The starting design is a nanobody that rests its CDR2 and CDR3 loops against a helix-turn-helix transcriptional regulator from Chryseobacterium. All structures and outcomes here are computed predictions, and none has been tested by experiment.

Target sequence: MDKVSRNRGRQLTLVRQIRVLSKTELSKKVSGLKSSDLTQFENGFKYIPEEKQKEIMKVLDWPFEFLDKRHSVEFLI

Starting nanobody: QVQLVESGGGLAKPGGSLRLSCVATGTLSKIVYMGWYRQAPGKDRELVAEIYLSGSTDYADSVKGRFTISRDDAKNAVYLQMSDLKSEDTAVYYCNIEDRGRRGPRLRFPNYWGQGTRVTVSS

Modelled complex:
Amino acid sequence: MDKVSRNRGRQLTLVRQIRVLSKTELSKKVSGLKSSDLTQFENGFKYIPEEKQKEIMKVLDWPFEFLDKRHSVEFLI
Amino acid sequence: QVQLVESGGGLAKPGGSLRLSCVATGTLSKIVYMGWYRQAPGKDRELVAEIYLSGSTDYADSVKGRFTISRDDAKNAVYLQMSDLKSEDTAVYYCNIEDRGRRGPRLRFPNYWGQGTRVTVSS
Repeated sequence: MDKVSRNRGRQLTLVRQIRVLSKTELSKKVSGLKSSDLTQFENGFKYIPEEKQKEIMKVLDWPFEFLDKRHSVEFLI
Repeated sequence: QVQLVESGGGLAKPGGSLRLSCVATGTLSKIVYMGWYRQAPGKDRELVAEIYLSGSTDYADSVKGRFTISRDDAKNAVYLQMSDLKSEDTAVYYCNIEDRGRRGPRLRFPNYWGQGTRVTVSS
């Protein structure tokens, strides 16, 4: 698993937790997405297609570009 | 504060067509889900067709190939094109939407139902 994919998984966890949305709740808003897919993606074990990542971020109402940024707690609060 | 206005129901003969419309008005953020459900007399309400924010769709097996769901995000509208109608399609059809709420840090997905539009298919 490359560095970019592990970073995107961690960034998704952060946004989902800021939005206070469980993996199960989020997966129900995206066709063909299982909560196990999110678990594996967020932990860096499996990819989700990039178009699906964009759909997820639209549901979370967060810019897709954030997935490629370094995490900073001070700037996110 | 959201109102759903359904239209397009009525009487049809077998093999005929109808187009249902549902327009959402009021304070909406971003509709993430739209669906059509139906309830025949004496039966439970069942999903007919649904469409997600991405445009992805799913259909009940009984209507695949005959019904088509679509959405118009500019109008906050969902449509159900019903073709090759059968007597078993007779039901009250309900529009359902989920909106993405954005008050505070937690997203909420308020869910709204229409009052229903009746479809009758008989010879």

Residues are numbered sequentially along each chain, not by an antibody scheme. In CDR2, the binder's Tyr52 lies against target Lys29 and Ser31, Leu53 against target Lys58, and Ser54 hydrogen-bonds to target Glu55. In CDR3, Phe109 packs against target Leu21, Lys29 and Val59, Leu107 against target Arg19 and Leu60, and Arg106 against target Val20. Salt bridges join the binder's Glu98 to target Lys29, and its Arg100 and Arg102 to target Asp61. Each variant makes its swaps on the running best, initially this design, and is compared with it.

We begin with F109S, which removes the ring lying against target Leu21, Lys29 and Val59. Modelled in complex with the target, the variant is seemingly a weaker binder, and the starting design stays. No reliable pose emerges, but serine is presumably too small and polar to cover this largely nonpolar patch.

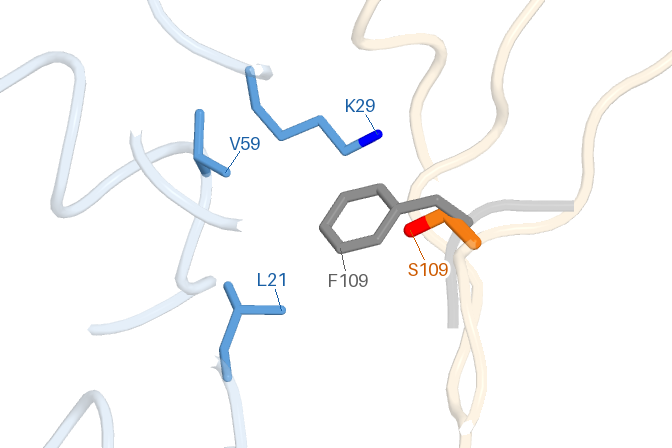
F109S laid onto the earlier pose beside target Leu21, Lys29 and Val59, with the old side chain gray, the new one orange and target residues blue. Dashes in these pictures mark polar contacts in a single prediction; a bond that most other predictions lack is treated as absent in the text.

The S56G swap changes a CDR2 serine that only grazes target Ser31. This variant is predicted to gain affinity, and it becomes the running best. Glycine grazes Ser31 too, so the contacts do not explain the gain; its greater backbone freedom may help the loop settle.

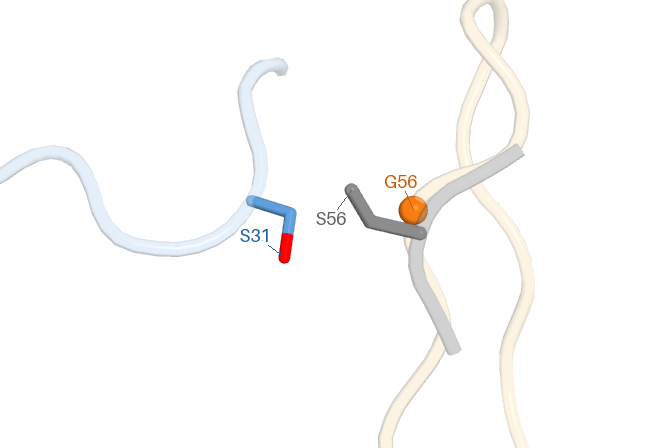
S56G beside target Ser31.

Nearby, S54N replaces the serine that sits against target Glu55. In the model, the variant seems to bind far less strongly than the running best, so Ser54 stays. It cannot be placed with confidence. Asparagine is also polar but takes more room, which suggests a tight fit here.

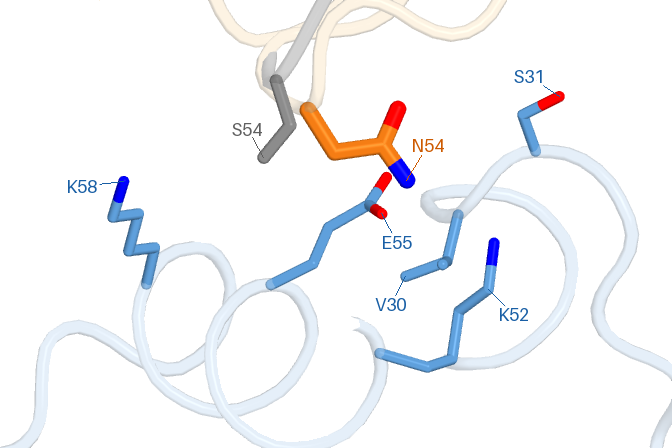
S54N laid onto the earlier pose, near target Ser31, Lys52, Glu55 and Lys58.

Y52F and L53I come together. The binder's Tyr52 touches target Lys29, Val30 and Ser31, while Leu53 touches target Lys58 and Val59. Predicted engagement with the target intensifies, and both swaps are carried forward. Phe52 keeps the tyrosine's contacts, so the hydroxyl appears dispensable, and Ile53 adds target Glu55 to the leucine's partners. A branched side chain may fit this helix better, though neither swap can be credited alone.

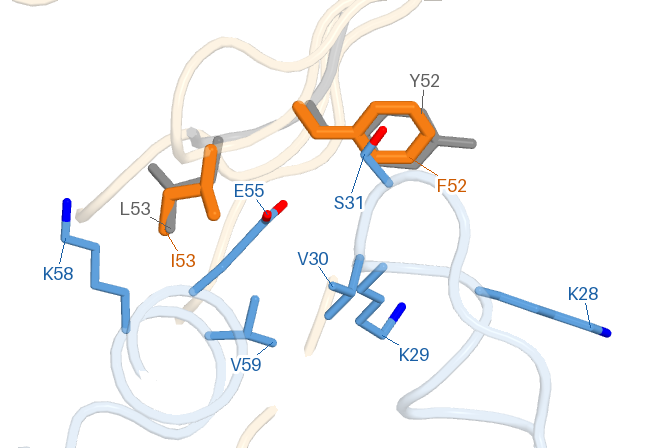
Y52F and L53I among target Lys29, Val30, Ser31, Glu55, Lys58 and Val59.

V32I in CDR1 and D58K in CDR2 change binder residues with no steady hold on the target. The modelled variant is seemingly a stronger binder and becomes the running best. Ile32, one carbon larger than valine, reaches target Lys29, while the binder's new Lys58 makes no lasting contact. Target Val59 also trades contact with Ile53 for contact with Arg100. The added packing is a plausible cause, but the charge reversal may contribute.

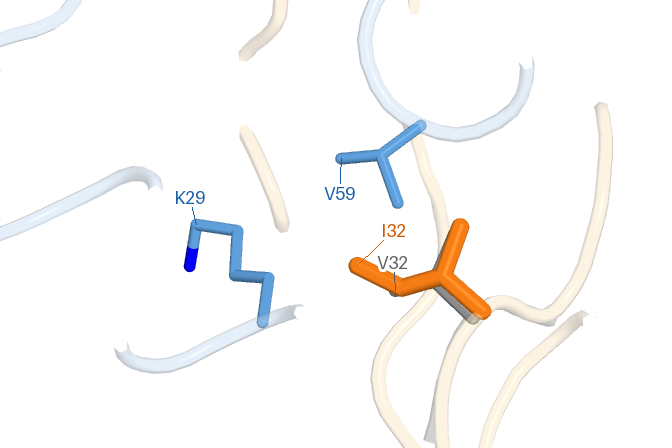
V32I with target Lys29 and Val59.

R102K and L107W both fall in CDR3. Arg102 forms a salt bridge with target Asp61 and lies against target Arg19 despite their like charges; Leu107 packs against target Arg19 and Leu60. The variant is expected to lose much of its affinity and is set aside. No dependable pose is found. Tryptophan may be too bulky, or lysine may not reproduce arginine's broad, flat charged group.

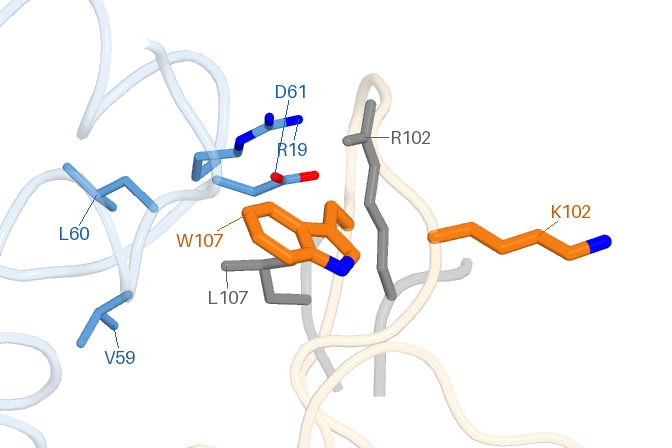
L107W and R102K near target Arg19, Val59, Leu60 and Asp61.

I53K and R102Y replace the isoleucine on target Glu55 and Lys58 and the arginine between target Arg19 and Asp61. The prediction is that this variant binds far less strongly, so neither swap is kept. Lys53 finds no steady partner, perhaps repelled by target Lys58. Tyr102 packs against Asp61 and hydrogen-bonds to it, but cannot form a salt bridge. Hydrogen bonds gained elsewhere apparently do not make up for the lost packing and charge pairing.

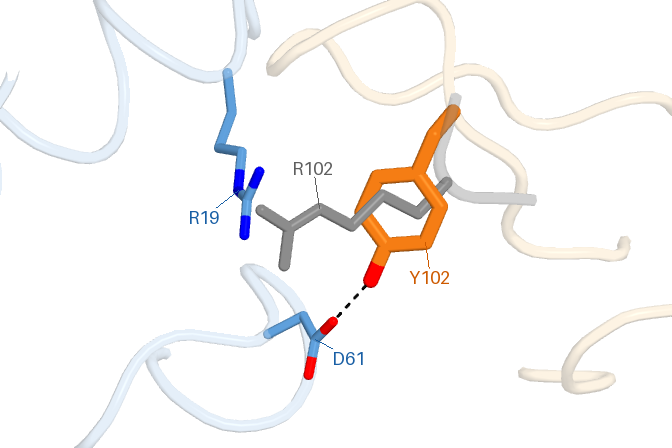
R102Y with target Arg19 and Asp61.

R106N shortens the arginine that rests on target Val20. Computed engagement fades sharply, and Arg106 stays. The pose is too uncertain to read. Arginine's long hydrocarbon stem can serve as a packing surface, however, and asparagine probably offers valine too little of one.

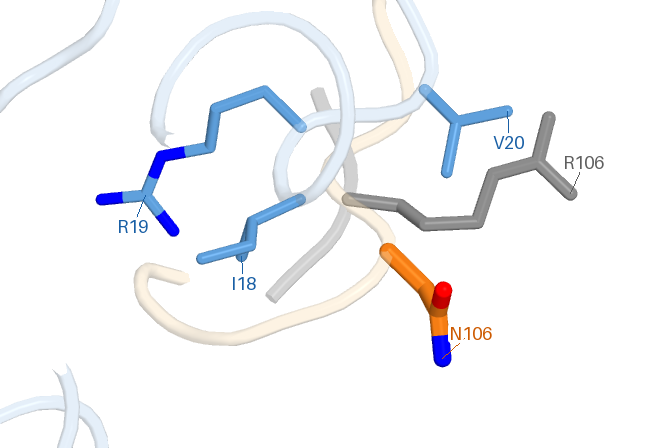
R106N beside target Ile18, Arg19 and Val20.

G101V adds a side chain at a CDR3 position that makes no steady target contact. Modelled with the target, the variant is seemingly a stronger binder, and it becomes the running best. Val101 also stays clear of the target, so no new contact accounts for this. It may stiffen the loop between the binder's Arg100 and Arg102, which both reach target Asp61.

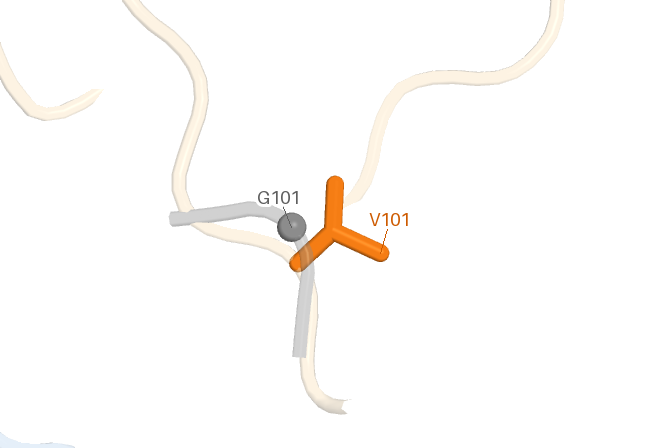
G101V, with no target residue close enough to be drawn.

F52W and F109L alter both rings that flank target Lys29. Phe52 also touches target Val30 and Ser31, and Phe109 target Leu21 and Val59. A large loss of affinity is predicted, and the running best stands. The model settles on no clear pose. Both replacements are hydrophobic, so shape probably matters: tryptophan may crowd one site, or leucine may underfill the other.

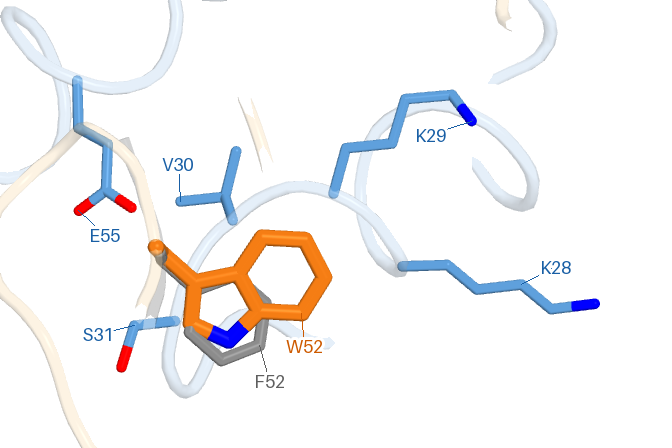
F52W laid onto the earlier pose, near target Lys29, Val30 and Ser31.

F109S now returns on the current running best, again removing the ring from target Leu21, Lys29 and Val59. The variant seems, in the model, to bind far less strongly, and Phe109 is kept. This time there is a readable pose, in which Ser109 hydrogen-bonds to Lys29 but leaves Leu21 and Val59. A polar contact looks like poor payment for that nonpolar packing.

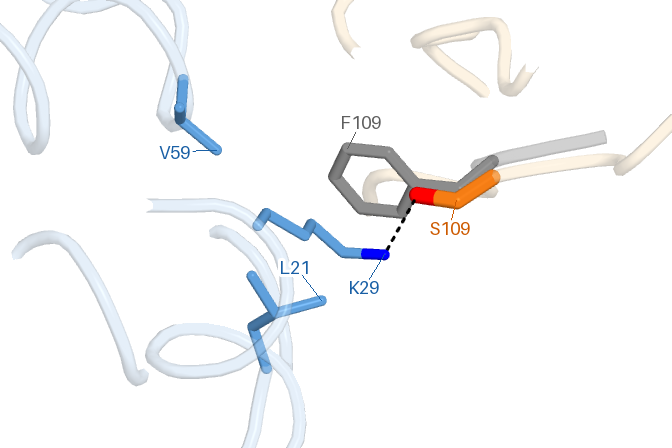
F109S with target Leu21, Lys29 and Val59.

F52D and F109D put acids in place of the two rings packed around target Lys29. Predicted engagement falls steeply, and both swaps are dropped. No trustworthy pose results. Although aspartate complements lysine's charge, the rings probably work by covering its hydrocarbon stem and the neighbouring residues, which a short charged group does poorly.

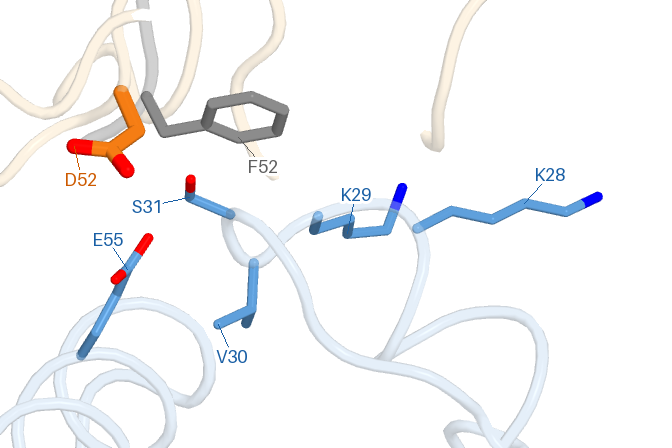
F52D laid onto the earlier pose, near target Lys29, Val30 and Ser31.

G104E changes a glycine that brushes target Arg19, and F109Y adds a hydroxyl to the ring on target Leu21, Lys29 and Val59. The modelled variant is seemingly a weaker binder and is not kept. Yet Glu104 forms a salt bridge with Arg19, and Tyr109 retains the packing while hydrogen-bonding to the Val59 backbone. The binder's Arg102 does lose its packing on Arg19, but the contacts give no clear explanation. Shedding water from the new polar groups, or losing glycine's flexibility, may cost more than the bonds return.

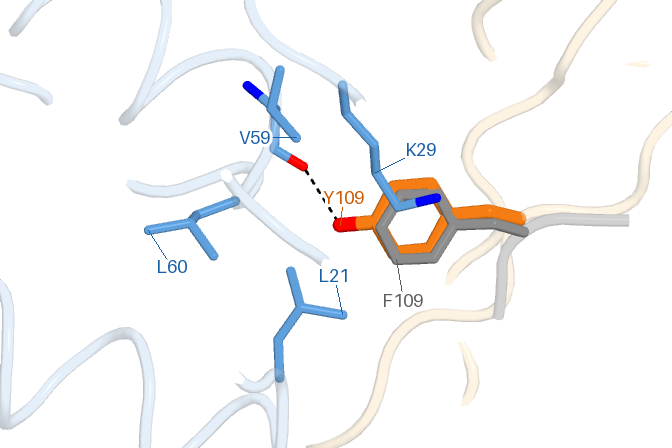
F109Y with target Leu21, Lys29, Val59 and Leu60.

F52V changes only the ring that spans target Lys29, Val30 and Ser31. The variant is expected to lose a great deal of affinity, so Phe52 stays. Valine leaves that stretch and merely skims target Glu55, while the binder's Ile53 loses its own contact with Glu55. A small hydrophobic side chain apparently lacks the reach this site needs.

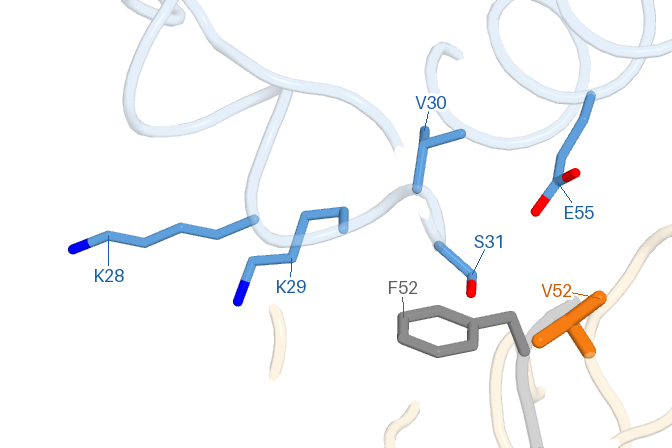
F52V near target Lys29, Val30, Ser31 and Glu55.

L107T replaces the leucine packed against target Arg19 and Leu60. Its binding is predicted to be far weaker than that of the running best, which stands. Thr107 hydrogen-bonds to Arg19, including a link between their backbones, but no longer packs against either residue. The lost nonpolar cover probably outweighs those bonds.

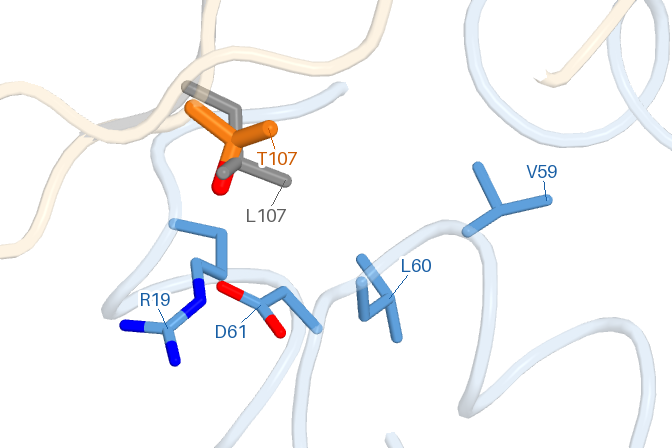
L107T near target Arg19, Val59, Leu60 and Asp61.

I53P replaces the isoleucine lying on target Glu55 and Lys58. Modelled engagement fades, and Ile53 is retained. Proline, like the earlier lysine, makes no steady contact, although the binder's Ser54 gains a hydrogen bond to Glu55. The position seems to need a nonpolar side chain that extends to the helix.

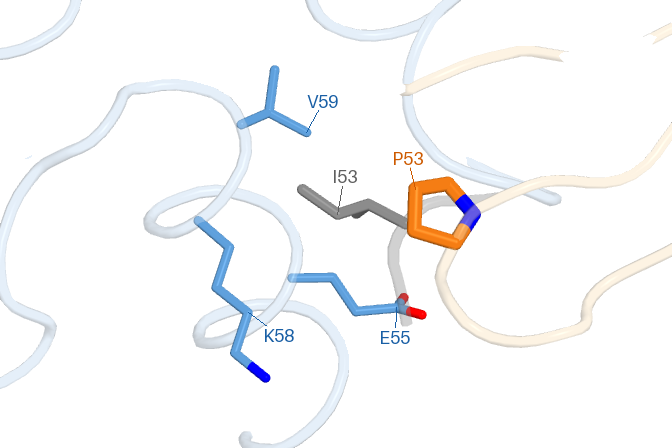
I53P beside target Glu55, Lys58 and Val59.

R100K alters an arginine that forms a salt bridge with target Asp61 and hydrogen-bonds to the backbone of target Lys58. In the modelled complex, the variant is seemingly a weaker binder, so Arg100 stays. Lysine keeps both interactions and also touches target Val59, but the binder's Ile53 comes away from target Glu55 and Lys58. Arginine's shape may therefore help seat the neighbouring loop.

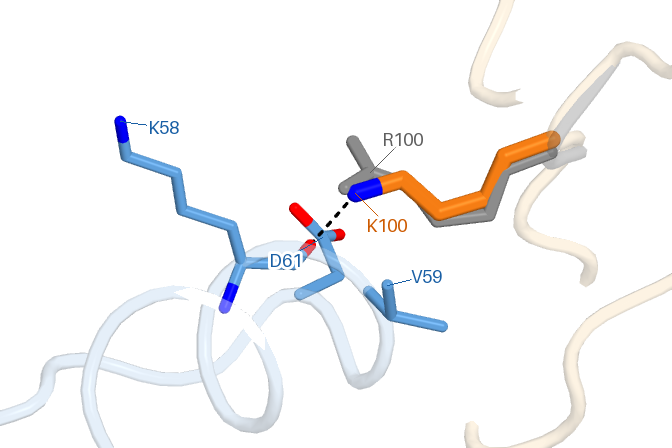
R100K with target Lys58, Val59 and Asp61.

K58D restores the binder's original aspartate at a position without steady target contact, and P105G replaces a proline whose backbone hydrogen-bonds to target Arg19. The variant is predicted to lose affinity and is set aside. The binder's Asp58 finds no partner and Gly105 keeps the hydrogen bond, so the contacts leave the loss unexplained. A looser CDR3 or the changed charge could be responsible.

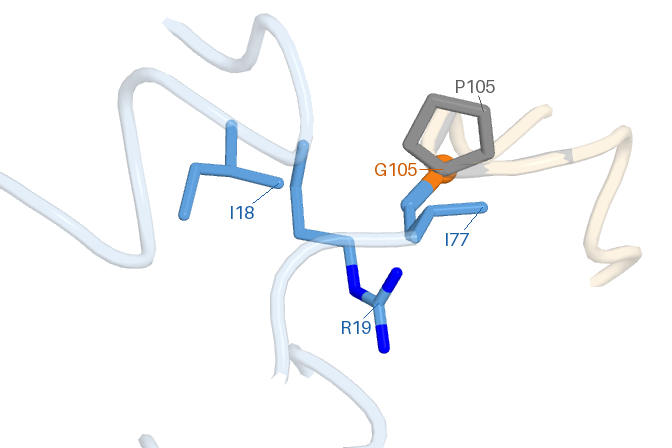
P105G near target Ile18, Arg19 and Ile77.

The best design overall carries V32I, Y52F, L53I, S56G, D58K and G101V. It is predicted to bind far better than the start, with moderate confidence in the modelled interface.

Final nanobody: QVQLVESGGGLAKPGGSLRLSCVATGTLSKIIYMGWYRQAPGKDRELVAEIFISGGTKYADSVKGRFTISRDDAKNAVYLQMSDLKSEDTAVYYCNIEDRVRRGPRLRFPNYWGQGTRVTVSS

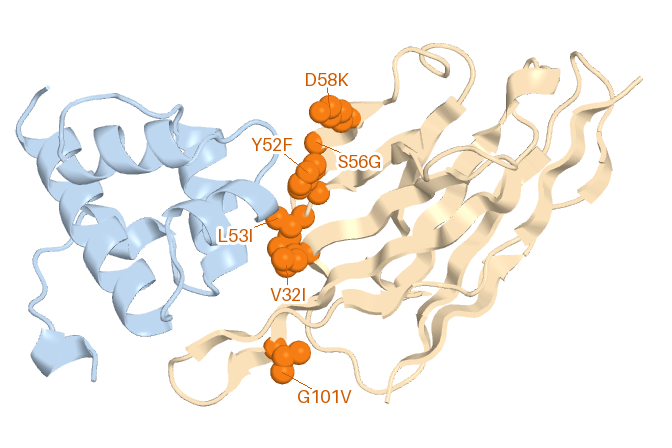
The final complex, with the target pale blue, the binder pale orange and side chains that differ from the start as orange spheres.

For this target, the predictions favor well-fitted nonpolar packing supported by salt bridges. They favor phenylalanine at binder positions 52 and 109, flanking target Lys29 and covering target Val30, Ser31, Leu21 and Val59, with Ile32 and the charge of Glu98 also meeting Lys29. Along the target helix bearing Glu55 and Lys58, they favor a branched hydrophobic residue at binder position 53 and a small serine at 54. In CDR3, they favor leucine at 107 against target Arg19 and Leu60, a long side chain at 106 over target Val20, and arginines at 100 and 102 facing target Asp61. At the margins, Gly56 and Val101 are preferred, possibly for their effects on loop shape.

The predictions argue against shrinking the packing residues or trading them for polar ones, and against assuming that lysine can stand in for arginine. Variants with tryptophan at 52 or 107 also fare badly, though each carries a second swap. An extra hydrogen bond or salt bridge is no assurance of better predicted binding, especially when nonpolar contact is given up to make it.